Researcher: How can a small helical protein grip a β-sheet face where greasy aromatic rings lie among charged side chains? The target is a histidine kinase-like ATPase domain-containing protein from Desulfonauticus.

Its sequence is: MNLKIFKYNFFLKVSFYADLNCIASVMECVLDFLKGWNIDVSDFKLNLILREALNNAIIHGARLDKKKKILFWLKKEKKRLYFFIRDPGAGFNFLSFGKKPEEFCPRGWGIYLIRHYSSGCRFFYPGNKFLFWVDLEESKKNRL

The starting minibinder, 63 residues long, is: NEDEKAELFEYIVDNKDKYSKKIKKKLKKFFKKVIDILEKKGVDSPLKAFAQEAYYDFADDDD

Here is the predicted structure of the unmutated complex.
Amino acid sequence: MNLKIFKYNFFLKVSFYADLNCIASVMECVLDFLKGWNIDVSDFKLNLILREALNNAIIHGARLDKKKKILFWLKKEKKRLYFFIRDPGAGFNFLSFGKKPEEFCPRGWGIYLIRHYSSGCRFFYPGNKFLFWVDLEESKKNRL
Amino acid sequence: NEDEKAELFEYIVDNKDKYSKKIKKKLKKFFKKVIDILEKKGVDSPLKAFAQEAYYDFADDDD
């Protein structure tokens, strides 16, 4: 278990090797952090979108190379919770991002789900840097 | 345009090892100033989050 964790007020940064076994530990660290700061966000949404984003970074970004590192941070700003992931990959063409993927585009389906359940998301050039956010008031409005 | 600034801040952090020690110290001070300005404005944007990540990343190098 090789997580490097940095914490301060409403900010959590985790650096870890691209090992699928790390996802559970990262998720637990996030949930404990949010509980410790009384940040109210749907556990269902979080487990769906953050876990999917971490999977994509490890599988598609790092291509399961356990010698490569993934950077993750989250930050609460007033009424919004931001999540950022940087993978060690070369990126991808994200200009078609946001369209429903062709049925056999696995990375596209994960990103499509994140776009659906988040309040917004965005890739940074060259496509290995992904930002998404949930509005804390909007999470109450978007209860299903 | 704040999205472009956020991308620039992340690019700077991603390339931290390319900067001299003198430049790293200037960047640390710059990001602290950005954080202070953004806190006064009370803007709910990712730019402050990226500035804070950058500040702490460069501050860690000073230790």

Modeller: Every structure and binding effect here comes from prediction, with none measured at the bench. The starting binder has no reliably modelled position on the target.

Researcher: Is E10L+D60E a favourable change?

Modeller: Yes, it is predicted to be favourable, and becomes the current lead. The binder now docks. Leu10, in its first helix, lies against target Phe84, Phe124 and Lys129, a patch that plausibly suits a hydrocarbon. Glu60, in its third helix, touches target Phe6 and forms a salt bridge with Lys13.

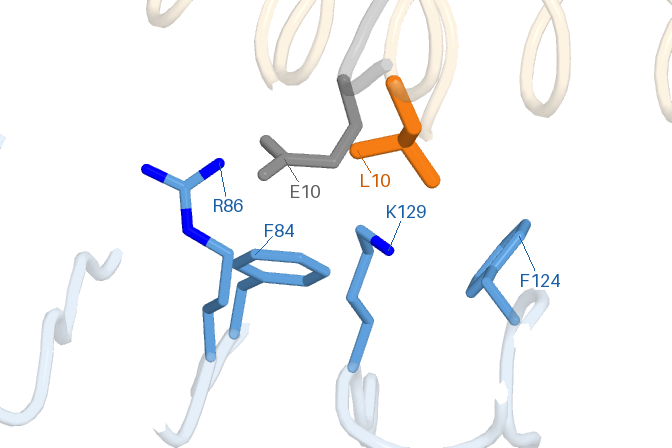
E10L near target Phe84, Arg86, Phe124 and Lys129, with the old side chain gray, the new orange and target residues blue. In every panel, a dashed line is a polar contact in that particular model; the discussion ignores those that don't recur across predictions.

Researcher: Does A6M+A59L weaken or strengthen the association?

Modeller: It strengthens the predicted association, so both stay. Met6 meets target Phe124 as alanine did, perhaps covering it better. Leu59, in the third helix, makes no stable contact, while binder Glu60 gains target Tyr8.

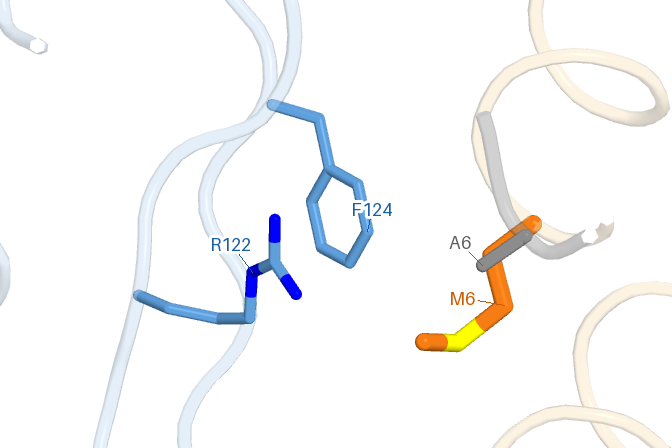
A6M beside target Arg122 and Phe124.

Researcher: How does E7F+E60Q alter recognition?

Modeller: Modelled recognition worsens sharply, leaving no dependable placement. Binder Glu7 rested on target Phe124 and hydrogen-bonded to the Tyr125 backbone, which phenylalanine's ring cannot do. Gln60 also removes the charge that paired with target Lys13. Either could be responsible.

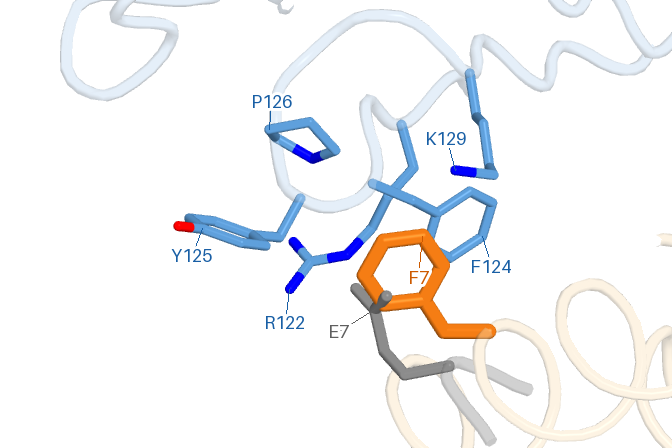
E7F among target Arg122, Phe124, Tyr125, Pro126 and Lys129.

Researcher: Tell me what D57S does to affinity.

Modeller: It raises predicted affinity and is kept. Ser57, in the third helix, only grazes target Lys13, where aspartate made a salt bridge, but binder Glu53 takes up that pairing. Perhaps acids at both 53 and 57 are redundant.

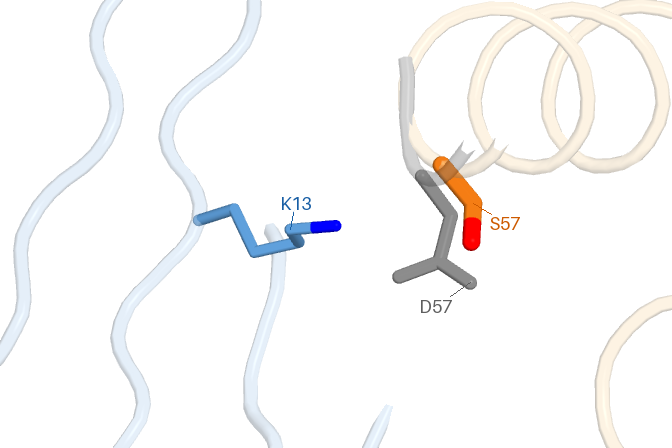
D57S beside target Lys13.

Researcher: Before I order Y56E+E60D, does it hurt binding?

Modeller: Yes, predicted binding suffers badly. Binder Tyr56 lay against target Tyr8 and Phe11. Glu56 touches Phe6 and Phe11 and pairs with Lys13, but gives up Tyr8, while the shorter Asp60 loses its hold altogether. Both ring packing and reach may matter here.

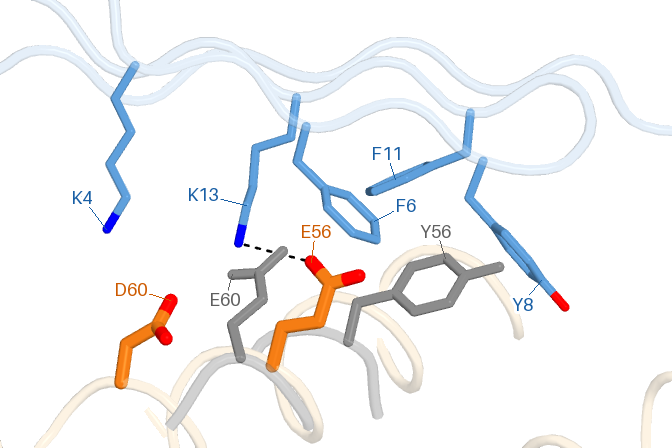
Y56E+E60D near target Lys4, Phe6, Tyr8, Phe11 and Lys13.

Researcher: Should A49V+F50L bind worse than the current lead?

Modeller: No, it is expected to bind better, and takes over. In the third helix, Val49 adds target Lys75 and Tyr82 to alanine's contact with Trp73. Leu50 keeps Trp73 and Phe124 but drops Phe84 and Leu131. Binder Pro46 now reaches target Trp133, so the helix may sit more comfortably.

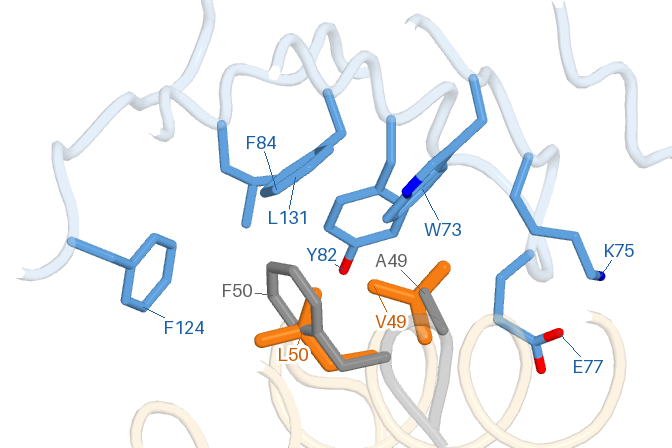
A49V+F50L near target Trp73, Lys75, Glu77, Tyr82, Phe84, Phe124 and Leu131.

Researcher: Is L10F+V49A+E53D+E60Q favourable?

Modeller: No, it is computed to be strongly unfavourable. Binder Phe10 and Asp53 retain their predecessors' partners, and Asp53 even adds a hydrogen bond to target Trp73. Ala49 loses target Lys75, and Gln60 loses the Lys13 salt bridge. These modest differences don't identify a culprit.

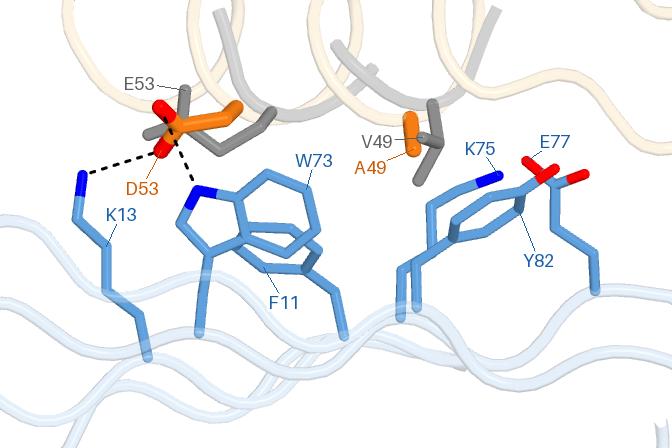
E53D and V49A near target Phe11, Lys13, Trp73, Lys75, Glu77 and Tyr82.

Researcher: Does L10A+D14N+K48Y+V49T weaken or strengthen the association?

Modeller: It greatly weakens the modelled association, and docking becomes uncertain. The binder sheds hydrophobic surface at 10 and 49. It also removes the charges that paired Asp14 with target Arg86 and Lys129, and Lys48 with target Glu77. These losses may compound.

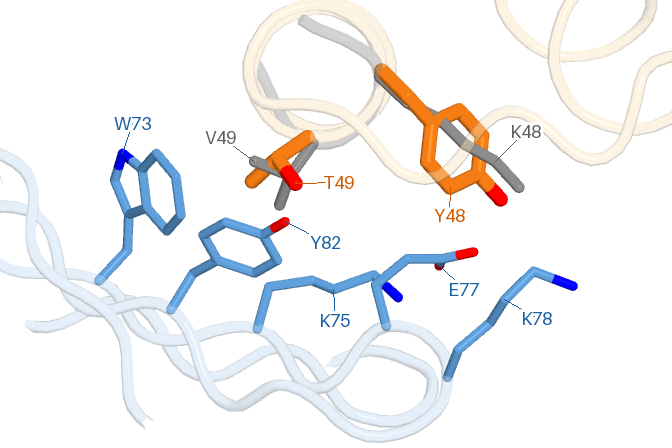
V49T and K48Y laid onto the earlier design's pose, near target Trp73, Lys75, Glu77, Lys78 and Tyr82.

Researcher: How does M6I+L59F alter recognition?

Modeller: Predicted recognition becomes much worse. Ile6 still touches target Phe124, but Phe59 loses the Tyr8 contact that Leu59 has by now acquired, and binder Glu7 stops packing against target Tyr125. Shape may matter, since all these replacements remain hydrophobic.

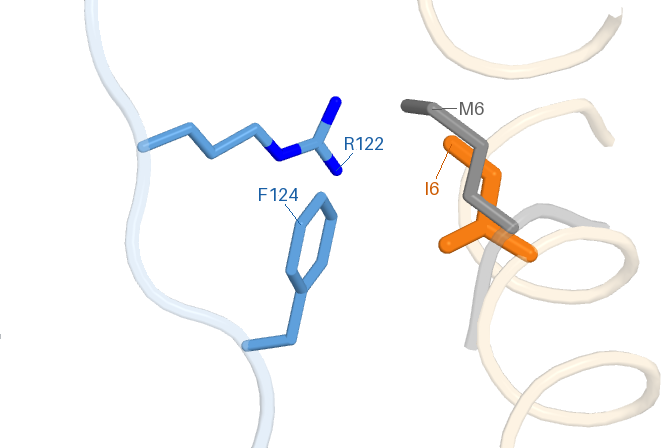
M6I beside target Arg122 and Phe124.

Researcher: What does E53M+S57D do to affinity?

Modeller: It raises computed affinity, giving a new lead. Met53 keeps glutamate's contacts with target Phe11 and Trp73 and adds Lys75. The restored Asp57 takes over the Lys13 salt bridge and hydrogen-bonds to Trp73, which binder Leu10 and Val13 now touch too. The pair seems to divide the work, with a nonpolar chain on the rings and an acid by the lysine.

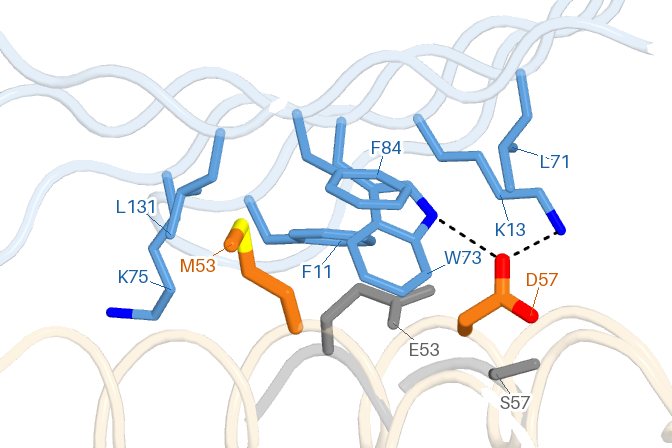
E53M+S57D near target Phe11, Lys13, Leu71, Trp73, Lys75, Phe84 and Leu131.

Researcher: Does M6R+V49W hurt binding?

Modeller: Yes, predicted binding suffers severely, with no trustworthy pose. Met6 lay against target Arg122 and Phe124, so arginine there could be repelled. Tryptophan may be too bulky where Val49 met target Glu77 and Tyr82.

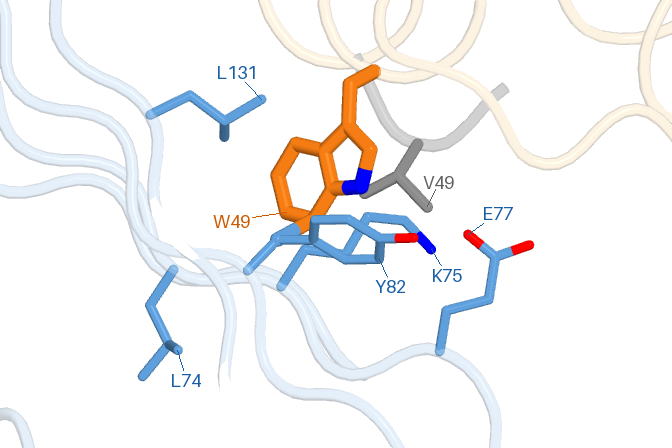
V49W near target Leu74, Lys75, Glu77, Tyr82 and Leu131.

Researcher: Should L27I+P46L+Q52E+D63N bind worse than the current lead?

Modeller: No, the prediction is better binding, and all four carry forward. Leu46 adds target Leu131 to proline's contacts with Tyr82 and Trp133. Glu52 turns a hydrogen bond with target Lys75 into a salt bridge, despite nearby Glu77. Binder positions 27, in the second helix, and 63, at the tail, have no lasting target contact before or after.

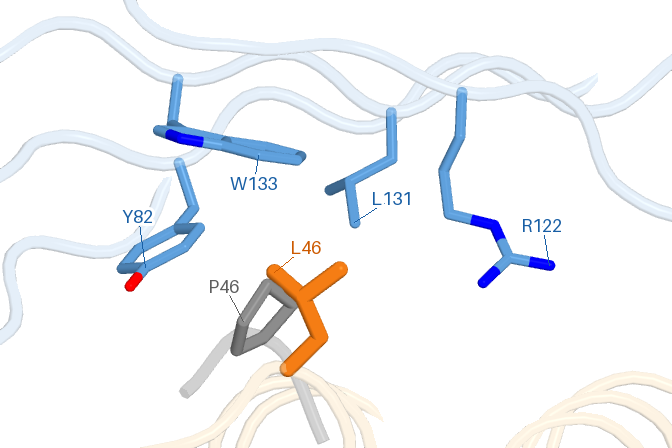
P46L among target Tyr82, Arg122, Leu131 and Trp133.

Researcher: Is E60Q alone favourable?

Modeller: It is predicted to be neutral, so Glu60 stays. Glutamine gives up salt bridges with target Lys4 and Lys13, but still lies against Phe6 and hydrogen-bonds to Lys13. Length may count more than charge. That casts suspicion on its companion mutations in the earlier designs, although their backgrounds differ.

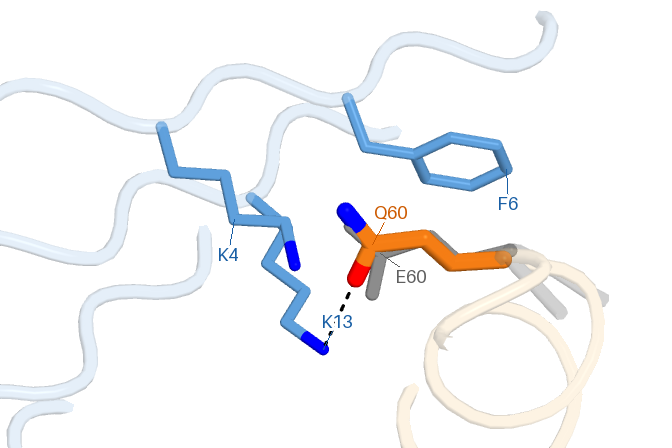
E60Q near target Lys4, Phe6 and Lys13.

Researcher: Does M53I weaken or strengthen the association?

Modeller: It weakens the predicted association greatly. Isoleucine keeps target Trp73 but trades Phe11 and Lys75 for Phe84, and binder Leu10 and Val13 lose Trp73. A shorter, branched chain apparently cannot span this patch as methionine does.

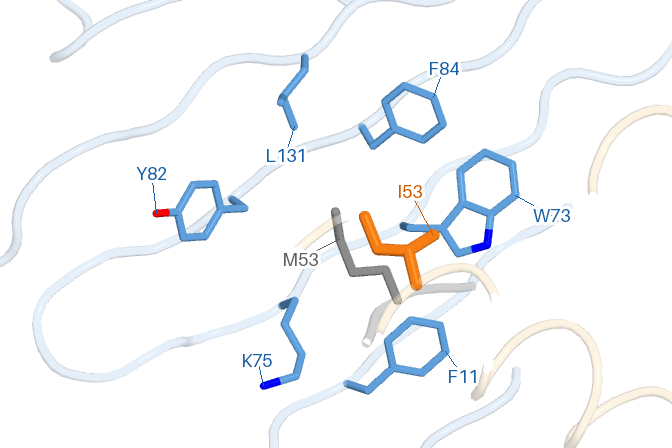
M53I among target Phe11, Trp73, Lys75, Tyr82, Phe84 and Leu131.

Researcher: How does V49A+E52Q alter recognition?

Modeller: Modelled recognition is essentially unchanged, and the current lead stands. Ala49 still touches target Tyr82. Gln52 swaps the salt bridge with target Lys75 for a hydrogen bond to Glu77, perhaps an even exchange since it also removes a repulsion.

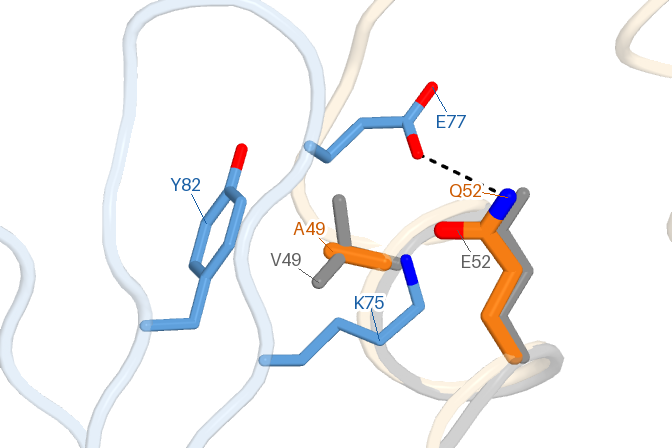
E52Q+V49A beside target Lys75, Glu77 and Tyr82.

Researcher: Tell me what D14R+D57S does to affinity.

Modeller: It lowers predicted affinity steeply, and the binder has no convincing placement. Arg14 puts positive charge where aspartate paired with target Arg86 and Lys129. Ser57 removes an acid from target Lys13, and this time there is no binder Glu53 to compensate. Both could contribute.

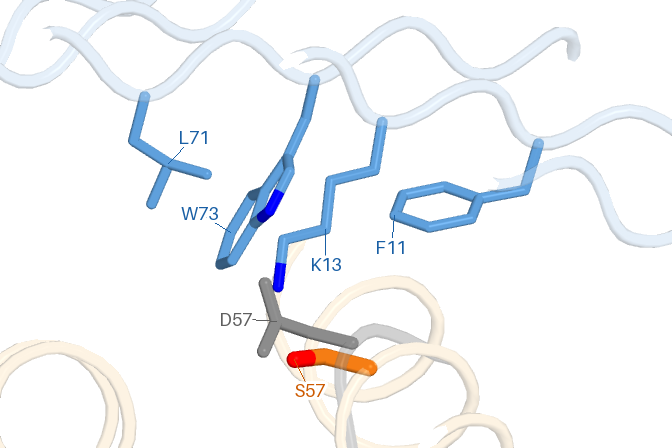
D57S laid onto the earlier design's pose, near target Phe11, Lys13, Leu71 and Trp73.

Researcher: Before I order V49T+L59I, does it hurt binding?

Modeller: Yes, computed binding suffers heavily. Thr49 keeps target Tyr82 and adds a hydrogen bond to Lys75, but Ile59 loses Tyr8. Binder Leu10 and Val13 leave target Trp73, and binder Lys48 loses its salt bridge to Glu77, suggesting a wider shift.

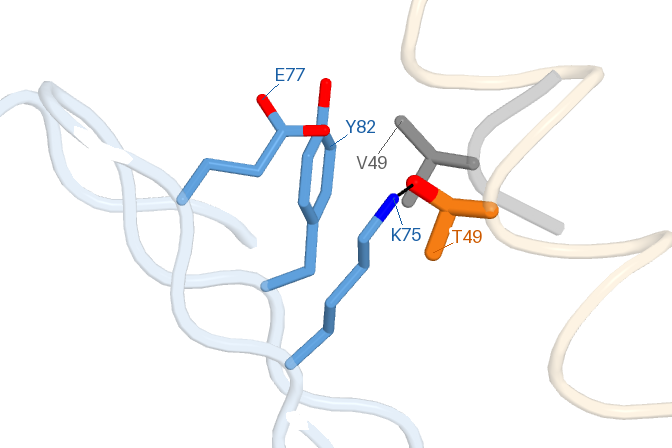
V49T beside target Lys75, Glu77 and Tyr82.

Researcher: Which design is best overall?

Modeller: The one reached with L27I+P46L+Q52E+D63N. It has a confidently modelled interface and is predicted to bind far better than the start.

Its sequence is: NEDEKMELFLYIVDNKDKYSKKIKKKIKKFFKKVIDILEKKGVDSLLKVLAEMAYYDFLEDDN

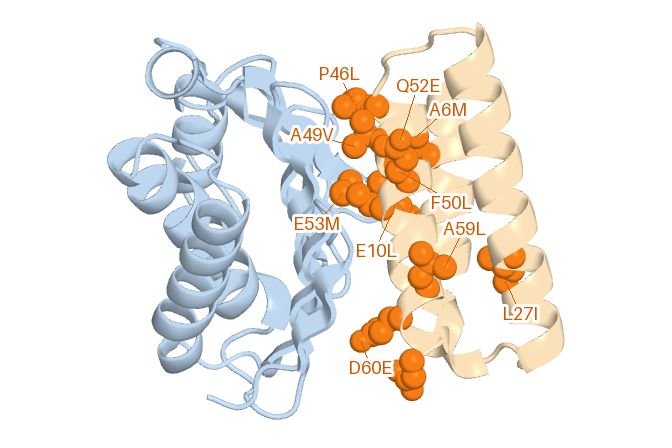
The final complex, with the target pale blue, the binder pale orange and side chains that differ from the start as orange spheres.

Researcher: What does this target want from a binder?

Modeller: The predictions favour hydrophobic side chains from the first and third helices covering its aromatic sheet. Binder Met6, Leu10 and Leu50 cover target Phe124, binder Leu46 and Val49 meet Tyr82, and binder Tyr56 and Leu59 meet Tyr8. The clearest single preference is flexible methionine over isoleucine at 53, across target Phe11 and Trp73.

Around that core, they favour binder Glu7 at the target Tyr125 backbone, Asp14 facing Arg86 and Lys129, Lys48 facing Glu77, and Asp57 at Lys13 when 53 is nonpolar. Binder positions 52 and 60 appear to accept glutamate or glutamine.

They argue against arginine at 6 or 14, tryptophan or threonine at 49, losing the ring at 56, shortening 60 and replacing Leu59, though those warnings all come from combined mutations.